User: The target is NADH-quinone oxidoreductase subunit C, from Archaea.

Target sequence: MSEPEAEKAKPKPKPPAKEDEKLKAELEKALGDIVEVWIPRAKRIFIKVKPGDHRKVIQWMKDNWDVQHVTTITGLDRGEAFEIVYHLYKYQGYRTYPNIKTEIPKNNPKIETIVDILPAANFYEREVHDLLGIVFENHPNLTRLILPEDWPEGVYPLRKDWLPEGVE

Starting binder: SKRKEYKKKLLKHLAKQIKKNPDDEFKIHLKRIARRIIRHFGDDDDDPDVKKEFIELFKELLN

Folding the sequences together gives this model.
């Protein structure tokens, strides 16, 4: 019998722990009017907020959880809106990965920067701006980072239909 | 197609930046970006063969 390429099965995700539920309760007590919180598995806390309120959540996490690290910031074209996900890391105490999600309209897509709160966000916001055309308001240097210098303006490679069939 | 040409241009540019940049942390970041872009290109076309094509192209470009 030949050995297939499944020589190492990935472990199943662990269900939420008591510590995860305590962190969720902290968020809901402090920010419950503006957040929707869920825990799909241990050490992963997902937070959905409106744009603008994302700054309140991130500032709260910095102040109360000593969150300083930005793992990444990702943008996604969901068809009817852009979604931005801030992947942070809580190092203090029970280590976990907060994921803050927010959606913005695709027409005139803009959102306030978080660089003044978490300076490590700087290059990730430039990346998202390059690839999706989202404007991060008050970013200190929102210039091209990823795309070639001669890349055409207005062409964003992570958008759906960014160069529709037949467009010249 | 023209979309495919632009996708290849972007990956060629990223590979060039990775090869010339001495900063290991920045190289790791650029490789992560390229992987994310390749995944998106495969999902955007809803075709696993497209993802494999871009993975192979990028591996070749880094050599």
């Amino acid at each position: 019998m030949s050995e297939p390429e499944a020589e190492k099965a990935k472990p199943k995700p662990k269900p939420p722990a008591k510590e995860d539920e305590k962190l969720k309760a902290e968020l809901e007590k402090a920010l419950g009017d503006i957040v929707e919180v869920w825990i799909p598995r241990a050490k992963r806390i997902f937070i959905k907020v409106k744009p603008g309120d994302h700054r309140k959540v991130i500032q709260w996490m910095k102040d109360n959880w000593d969150v300083q690290h930005v793992t990444t910031i990702t943008g996604l074209d969901r068809g009817e809106a852009f979604e931005i996900v801030y992947h942070l890391y809580k190092y203090q105490g029970y280590r976990t990965y907060p994921n803050i999600k927010t959606e913005i309209p695709k027409n005139n897509p803009k959102i306030e920067t978080i660089v003044d709160i978490l300076p490590a966000a700087n290059f990730y916001e430039r990346e998202v701006h390059d690839l999706l055309g989202i404007v991060f308001e008050n970013h200190p240097n929102l210039t091209r980072l990823i795309l070639p210098e001669d890349w055409p303006e207005g062409v964003y490679p992570l958008r759906k239909d960014w160069l529709p069939e037949g467009v010249e | 197609s023209k979309r495919k040409e632009y996708k290849k241009k972007l990956l060629k540019h990223l590979a060039k930046q990775i090869k010339k940049n001495p900063d290991d942390e920045f190289k790791i970041h650029l490789k992560r970006i390229a992987r994310r872009i390749i995944r998106h290109f495969g999902d955007d076309d809803d075709d696993p063969d497209v993802k494999k094509e871009f993975i192979e192209l990028f591996k070749e470009l880094l050599n």

Advisor: All structures and binding outcomes here are computed predictions, not assay measurements.

User: Which better describes the L10Y variant: a stronger binder than the starting baseline, or a weaker one?

Advisor: A far weaker one, by prediction. Leu10, in the binder's first helix, nestles against the target's Leu147, Trp151 and Pro157. With tyrosine, the binder has no reliable placement, perhaps because the larger, polar-tipped ring cannot fit this hydrophobic site.

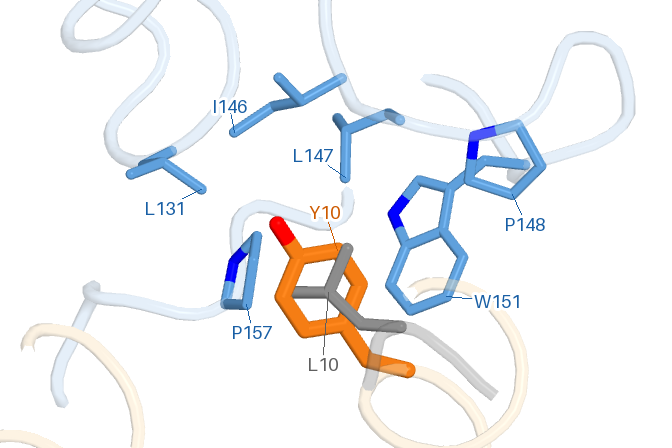
L10Y near the target's Leu147, Trp151 and Pro157, with the old side chain gray, the new one orange and target residues blue. Here and below, any dashes link polar atoms that lie close in one sampled model; the text goes by what most predictions agree on, which may be fewer bonds.

User: Does L14H/H29K undermine what the baseline already does well?

Advisor: Yes, it is predicted to undermine binding. Binder position 14 only grazes the target's Ile146 either way. In the second helix, Lys29 keeps histidine's contact with the target's Tyr124 and adds Phe123. These contacts don't explain the decline, and either swap could be responsible.

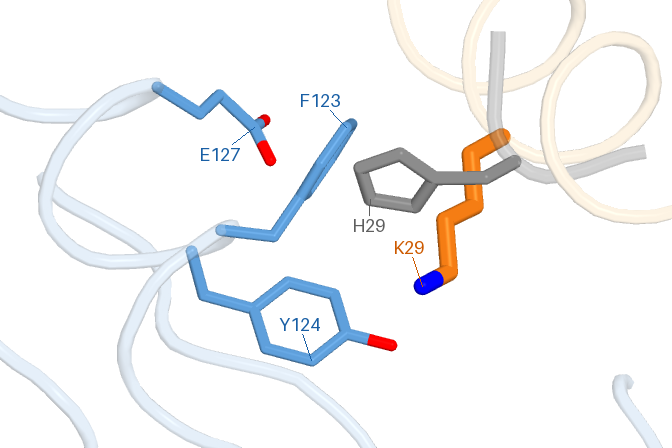
H29K beside the target's Phe123, Tyr124 and Glu127.

User: Is H13V/R36L a stronger or weaker binder than the baseline?

Advisor: Weaker, in the predictions. The binder's Val13 still meets the target's Pro148, as histidine does. Its Arg36 lies against the target's Thr74 and forms a salt bridge with Glu127, whereas Leu36 merely brushes Leu158. Neither swap is isolated, so the lost charge pair is only a possible cause.

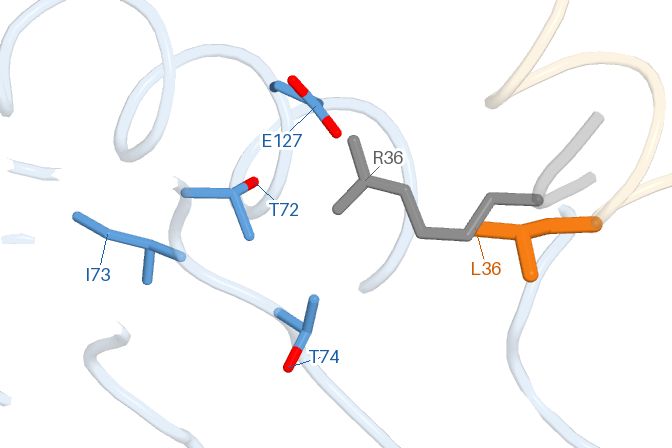
R36L near the target's Thr74 and Glu127.

User: Explain briefly how L10D changes binding.

Advisor: It sharply erodes predicted binding, leaving no trustworthy model of the complex. Aspartate probably suffers from bringing a charge to the target's Leu147, Trp151 and Pro157, where leucine offers a nonpolar surface.

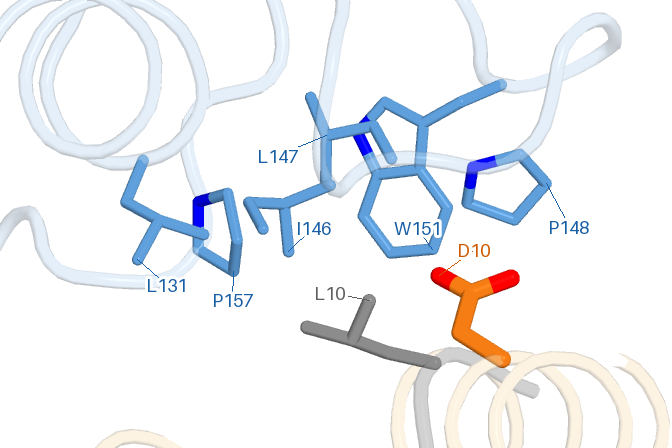
L10D laid onto the baseline's pose, near the target's Leu147, Trp151 and Pro157.

User: Which describes H13M/R36S better, stronger or weaker?

Advisor: Much weaker, as modelled. The swaps replace the binder side chains that meet the target's Pro148, Thr74 and Glu127. The variant's position on the target is too uncertain to read new contacts or assign blame.

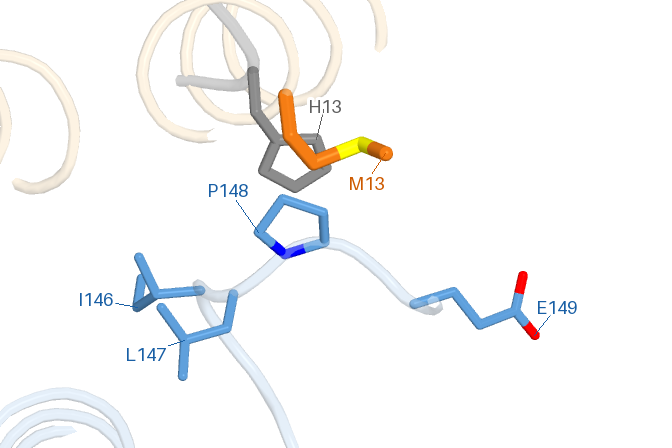
H13M near the target's Ile146, Leu147 and Pro148.

User: Does L10V undermine the baseline's binding?

Advisor: Yes, predicted binding falls. Valine retains the target's Trp151 but loses Leu147 and Pro157, although the binder's Leu14 now settles against Ile146. Alongside tyrosine and aspartate, this suggests the site wants both leucine's hydrophobicity and its particular size.

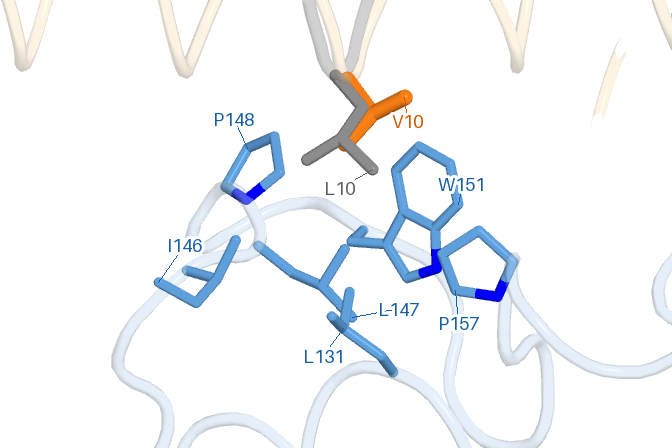
L10V near the target's Leu147, Trp151 and Pro157.

User: Is the K9R variant stronger or weaker?

Advisor: Neither; it is predicted to be about on par. The binder's Lys9 forms a salt bridge with the target's Asp150 and leans on Trp151, while arginine only skims Asp150. The bridge appears dispensable.

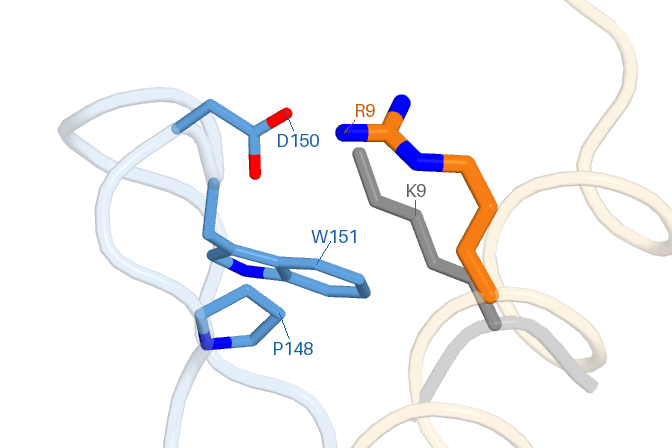
K9R beside the target's Asp150 and Trp151.

User: How does H13F/F41I change binding?

Advisor: It leaves computed binding about as is. The binder's Phe13 keeps a ring against the target's Pro148 and adds Leu147. Ile41 gives up phenylalanine's faint touch on Pro157, while the binder's Ile37 gains Pro157 and Leu158. Gains and losses may offset each other.

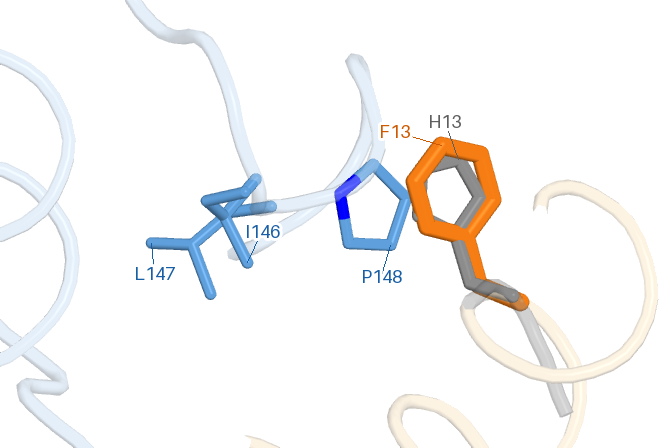
H13F beside the target's Leu147 and Pro148.

User: Which better describes K7W/H13T, a stronger binder or a weaker one?

Advisor: A weaker one, the predictions say. The binder's Trp7 keeps lysine's contact with the target's Trp162 and adds Pro157. Thr13 still meets Pro148, but the binder's Arg36 leaves Thr74. Every variant without a ring at position 13 has fared worse, though each carries another swap too.

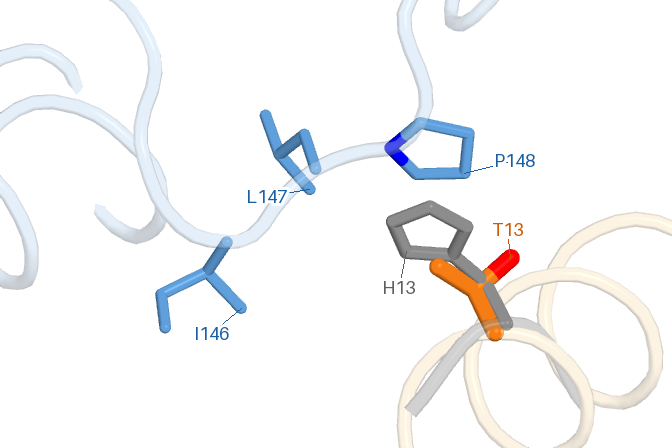
H13T beside the target's Ile146, Leu147 and Pro148.

User: Does R36S/I37A undermine what the baseline does well?

Advisor: No, it is predicted to keep pace. The binder's Ser36 makes no lasting contact, giving up the target's Thr74 and Glu127. Ala37 trades isoleucine's contact with Leu131 for a light touch on Leu158, and the binder's Leu10 loses Leu147. The contacts don't explain this tolerance, but it argues against blaming the earlier declines on losing Arg36 alone.

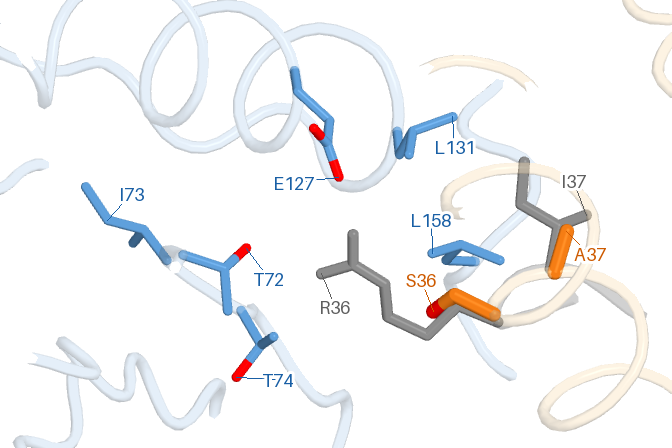
R36S/I37A near the target's Thr74, Glu127, Leu131 and Leu158.

User: Is R3K a stronger or weaker binder than the baseline?

Advisor: Stronger, by prediction, and it becomes the baseline. The binder's Arg3 rests on the target's Trp162 and Leu163. Lysine keeps Trp162, hydrogen-bonds to its backbone and exchanges Leu163 for Pro164, which the binder's Tyr6 also reaches. The slimmer side chain may suit this loop better while keeping the charge.

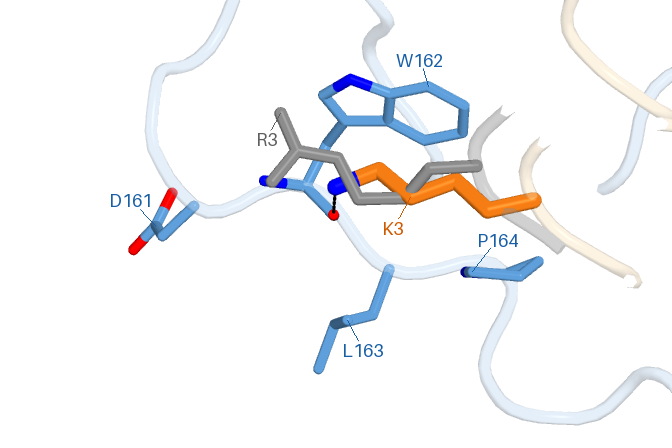
R3K beside the target's Trp162, Leu163 and Pro164.

User: Explain how L10V/I37Y changes binding.

Advisor: It severely erodes predicted binding. The binder's Val10 again retains only the target's Trp151. Tyr37 presses on Pro157, where the baseline's isoleucine just brushes Leu131 and Leu158. The binder shifts: Lys3 loses its backbone hydrogen bond, Lys3 and Tyr6 move from Pro164 to Leu163, and His13 gains Leu147. Valine is already unfavorable alone, and the bulky tyrosine may compound that.

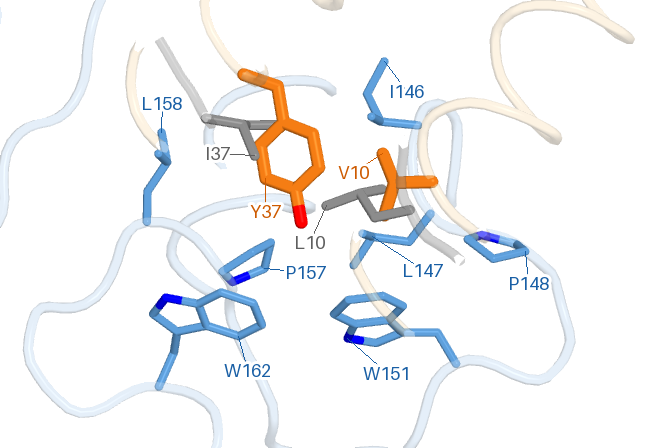
L10V/I37Y near the target's Leu147, Trp151, Pro157 and Leu158.

User: Which describes K7M/D44Q better, stronger or weaker?

Advisor: Stronger, as computed, so both swaps carry forward. The binder's Asp44 hardly reaches the target's Lys160 and Trp162, whereas Gln44 lies along Lys160 and hydrogen-bonds to the backbone of Arg159 and Lys160. Met7 touches Trp162 more lightly than lysine does. The binder's Lys3 loses its backbone bond and, with Tyr6, trades Pro164 for Leu163. Glutamine's longer reach could help, but this pair cannot show which swap matters.

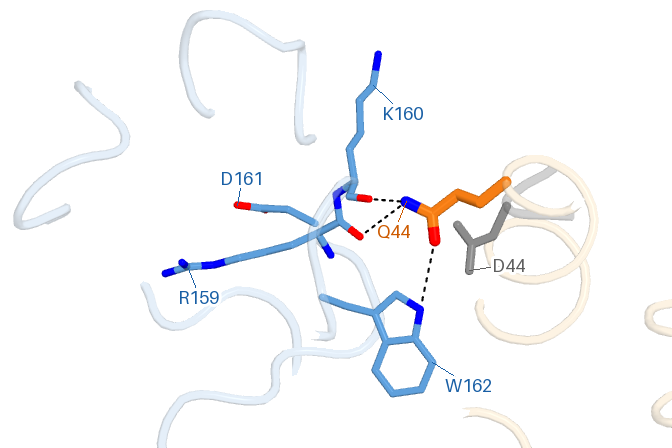
D44Q beside the target's Arg159, Lys160 and Trp162.

User: Does I33A undermine the baseline's binding?

Advisor: Yes, the predictions say it does. Ile33, in the binder's second helix, sits against the target's Glu127 and Ile146, which alanine scarcely reaches. The binder's Leu14 gains Ile146, but its Arg36 loses a hydrogen bond to the backbone of Gly75. Isoleucine's bulk probably fills space that a methyl group leaves empty.

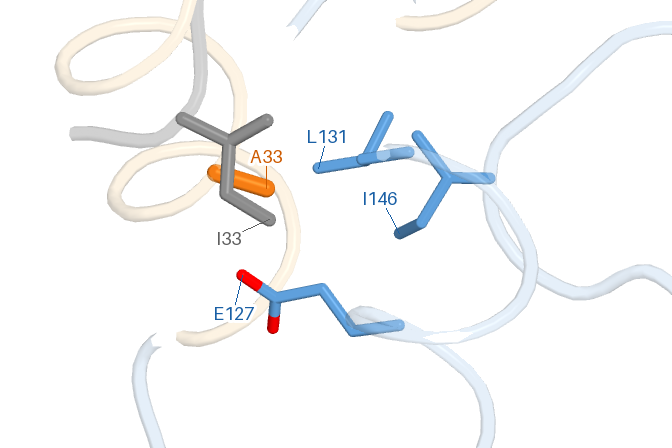
I33A near the target's Glu127, Leu131 and Ile146.

User: Is Q17M/I37L stronger or weaker?

Advisor: Stronger in the predictions, making it the new baseline. The binder's Met17, like glutamine, only skims the target's Leu145 and Ile146. Leu37 keeps the contact isoleucine now makes with Pro157 and adds Leu158. Leucine's branching may fit this nonpolar patch better, though methionine could contribute too.

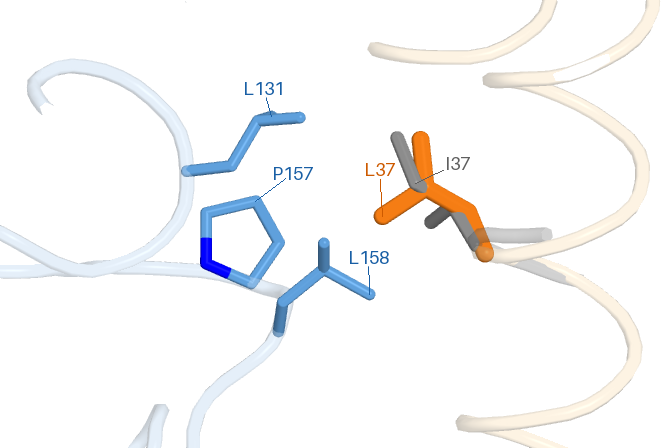
I37L beside the target's Leu131, Pro157 and Leu158.

User: How does K9Y change binding?

Advisor: It leaves predicted binding about the same, so the binder keeps Lys9. Tyrosine replaces the salt bridge to the target's Asp150 with a hydrogen bond and lies against Pro148, Asp150 and Trp151. As with arginine, this position seems accommodating.

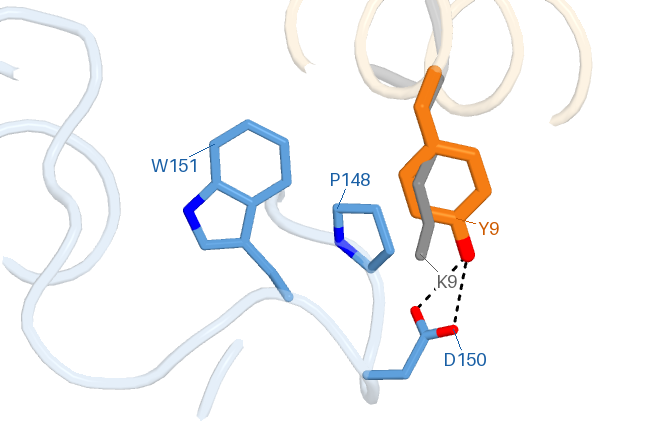
K9Y beside the target's Pro148, Asp150 and Trp151.

User: Which better describes Q44D, a stronger binder or a weaker one?

Advisor: Neither; it is expected to bind equivalently, and the binder's Gln44 stays. Glutamine hydrogen-bonds to the target's Trp162 and the backbone of Arg159 and Lys160, while aspartate only grazes Arg159 and Lys160. Those bonds therefore seem unnecessary here, which cautions against crediting glutamine for the K7M/D44Q gain.

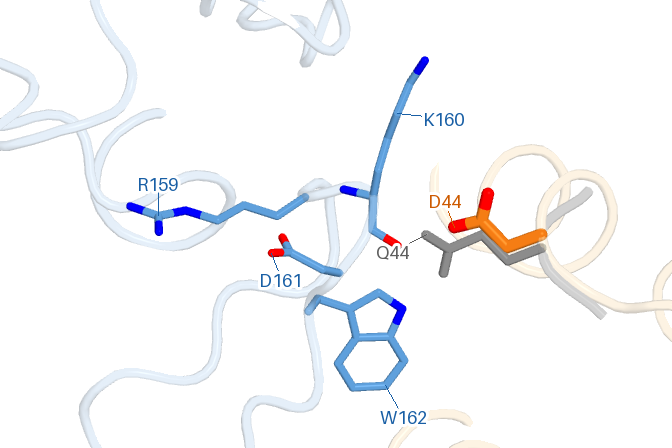
Q44D beside the target's Arg159, Lys160 and Trp162.

User: Does Y6M/K9Y undermine what the baseline does well?

Advisor: No, it keeps pace in the predictions, and the baseline stands. The binder's Met6 covers the same target residues as tyrosine: Trp151, Pro152, Trp162 and Leu163. Tyr9 repeats its earlier contacts, while the binder's His40 slips off Lys160. Since K9Y alone makes little difference, position 6 apparently needs no aromatic ring.

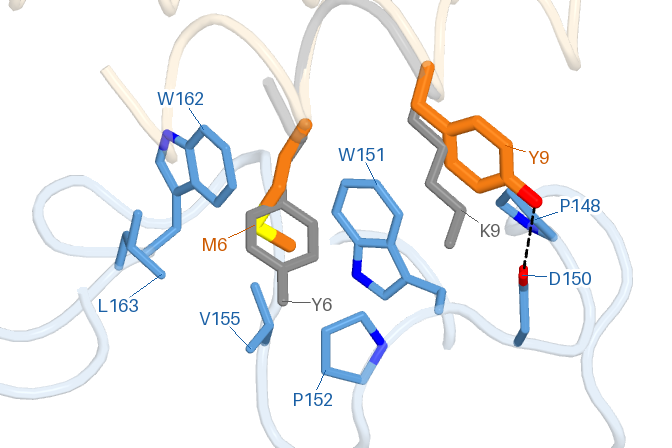
Y6M/K9Y near the target's Asp150, Trp151, Pro152 and Trp162.

User: Which design is best overall, and what does this target want?

Advisor: The best carries R3K/K7M/Q17M/I37L/D44Q. It is predicted to bind far better than the start, with a confidently modelled interface.

Final binder: SKKKEYMKKLLKHLAKMIKKNPDDEFKIHLKRIARRLIRHFGDQDDDPDVKKEFIELFKELLN

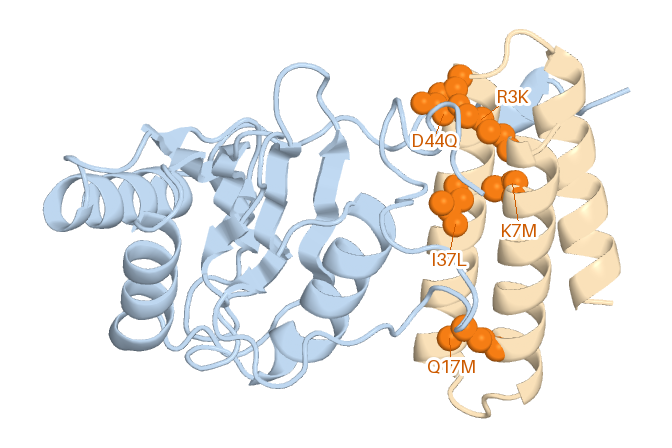
The whole final complex, with the target pale blue, the binder pale orange and side chains that differ from the start as orange spheres.

The predictions favor well-fitted hydrophobic side chains on both binder helices. The clearest are Leu10, against the target's Leu147, Trp151 and Pro157, and Ile33, against Glu127 and Ile146. They also favor lysine over arginine at binder position 3, beside the target's Trp162.

Paired swaps support, less firmly, the binder's Leu37 against the target's Pro157 and Leu158, a ring at position 13 against Pro148, and methionine at 7 and 17. Tyrosine or methionine serves at position 6. In the final model, the binder's Phe26 and His29 meet the target's Phe123, Lys2 pairs with Glu168, and His40 bonds to the backbone of Leu158 and Arg159, but none is tested alone.

Polar contacts at binder positions 9, 36 and 44 can be given up in some variants at little predicted cost. What the predictions most clearly advise against is shrinking position 10 or 33, or putting a charge or a bulky ring at position 10.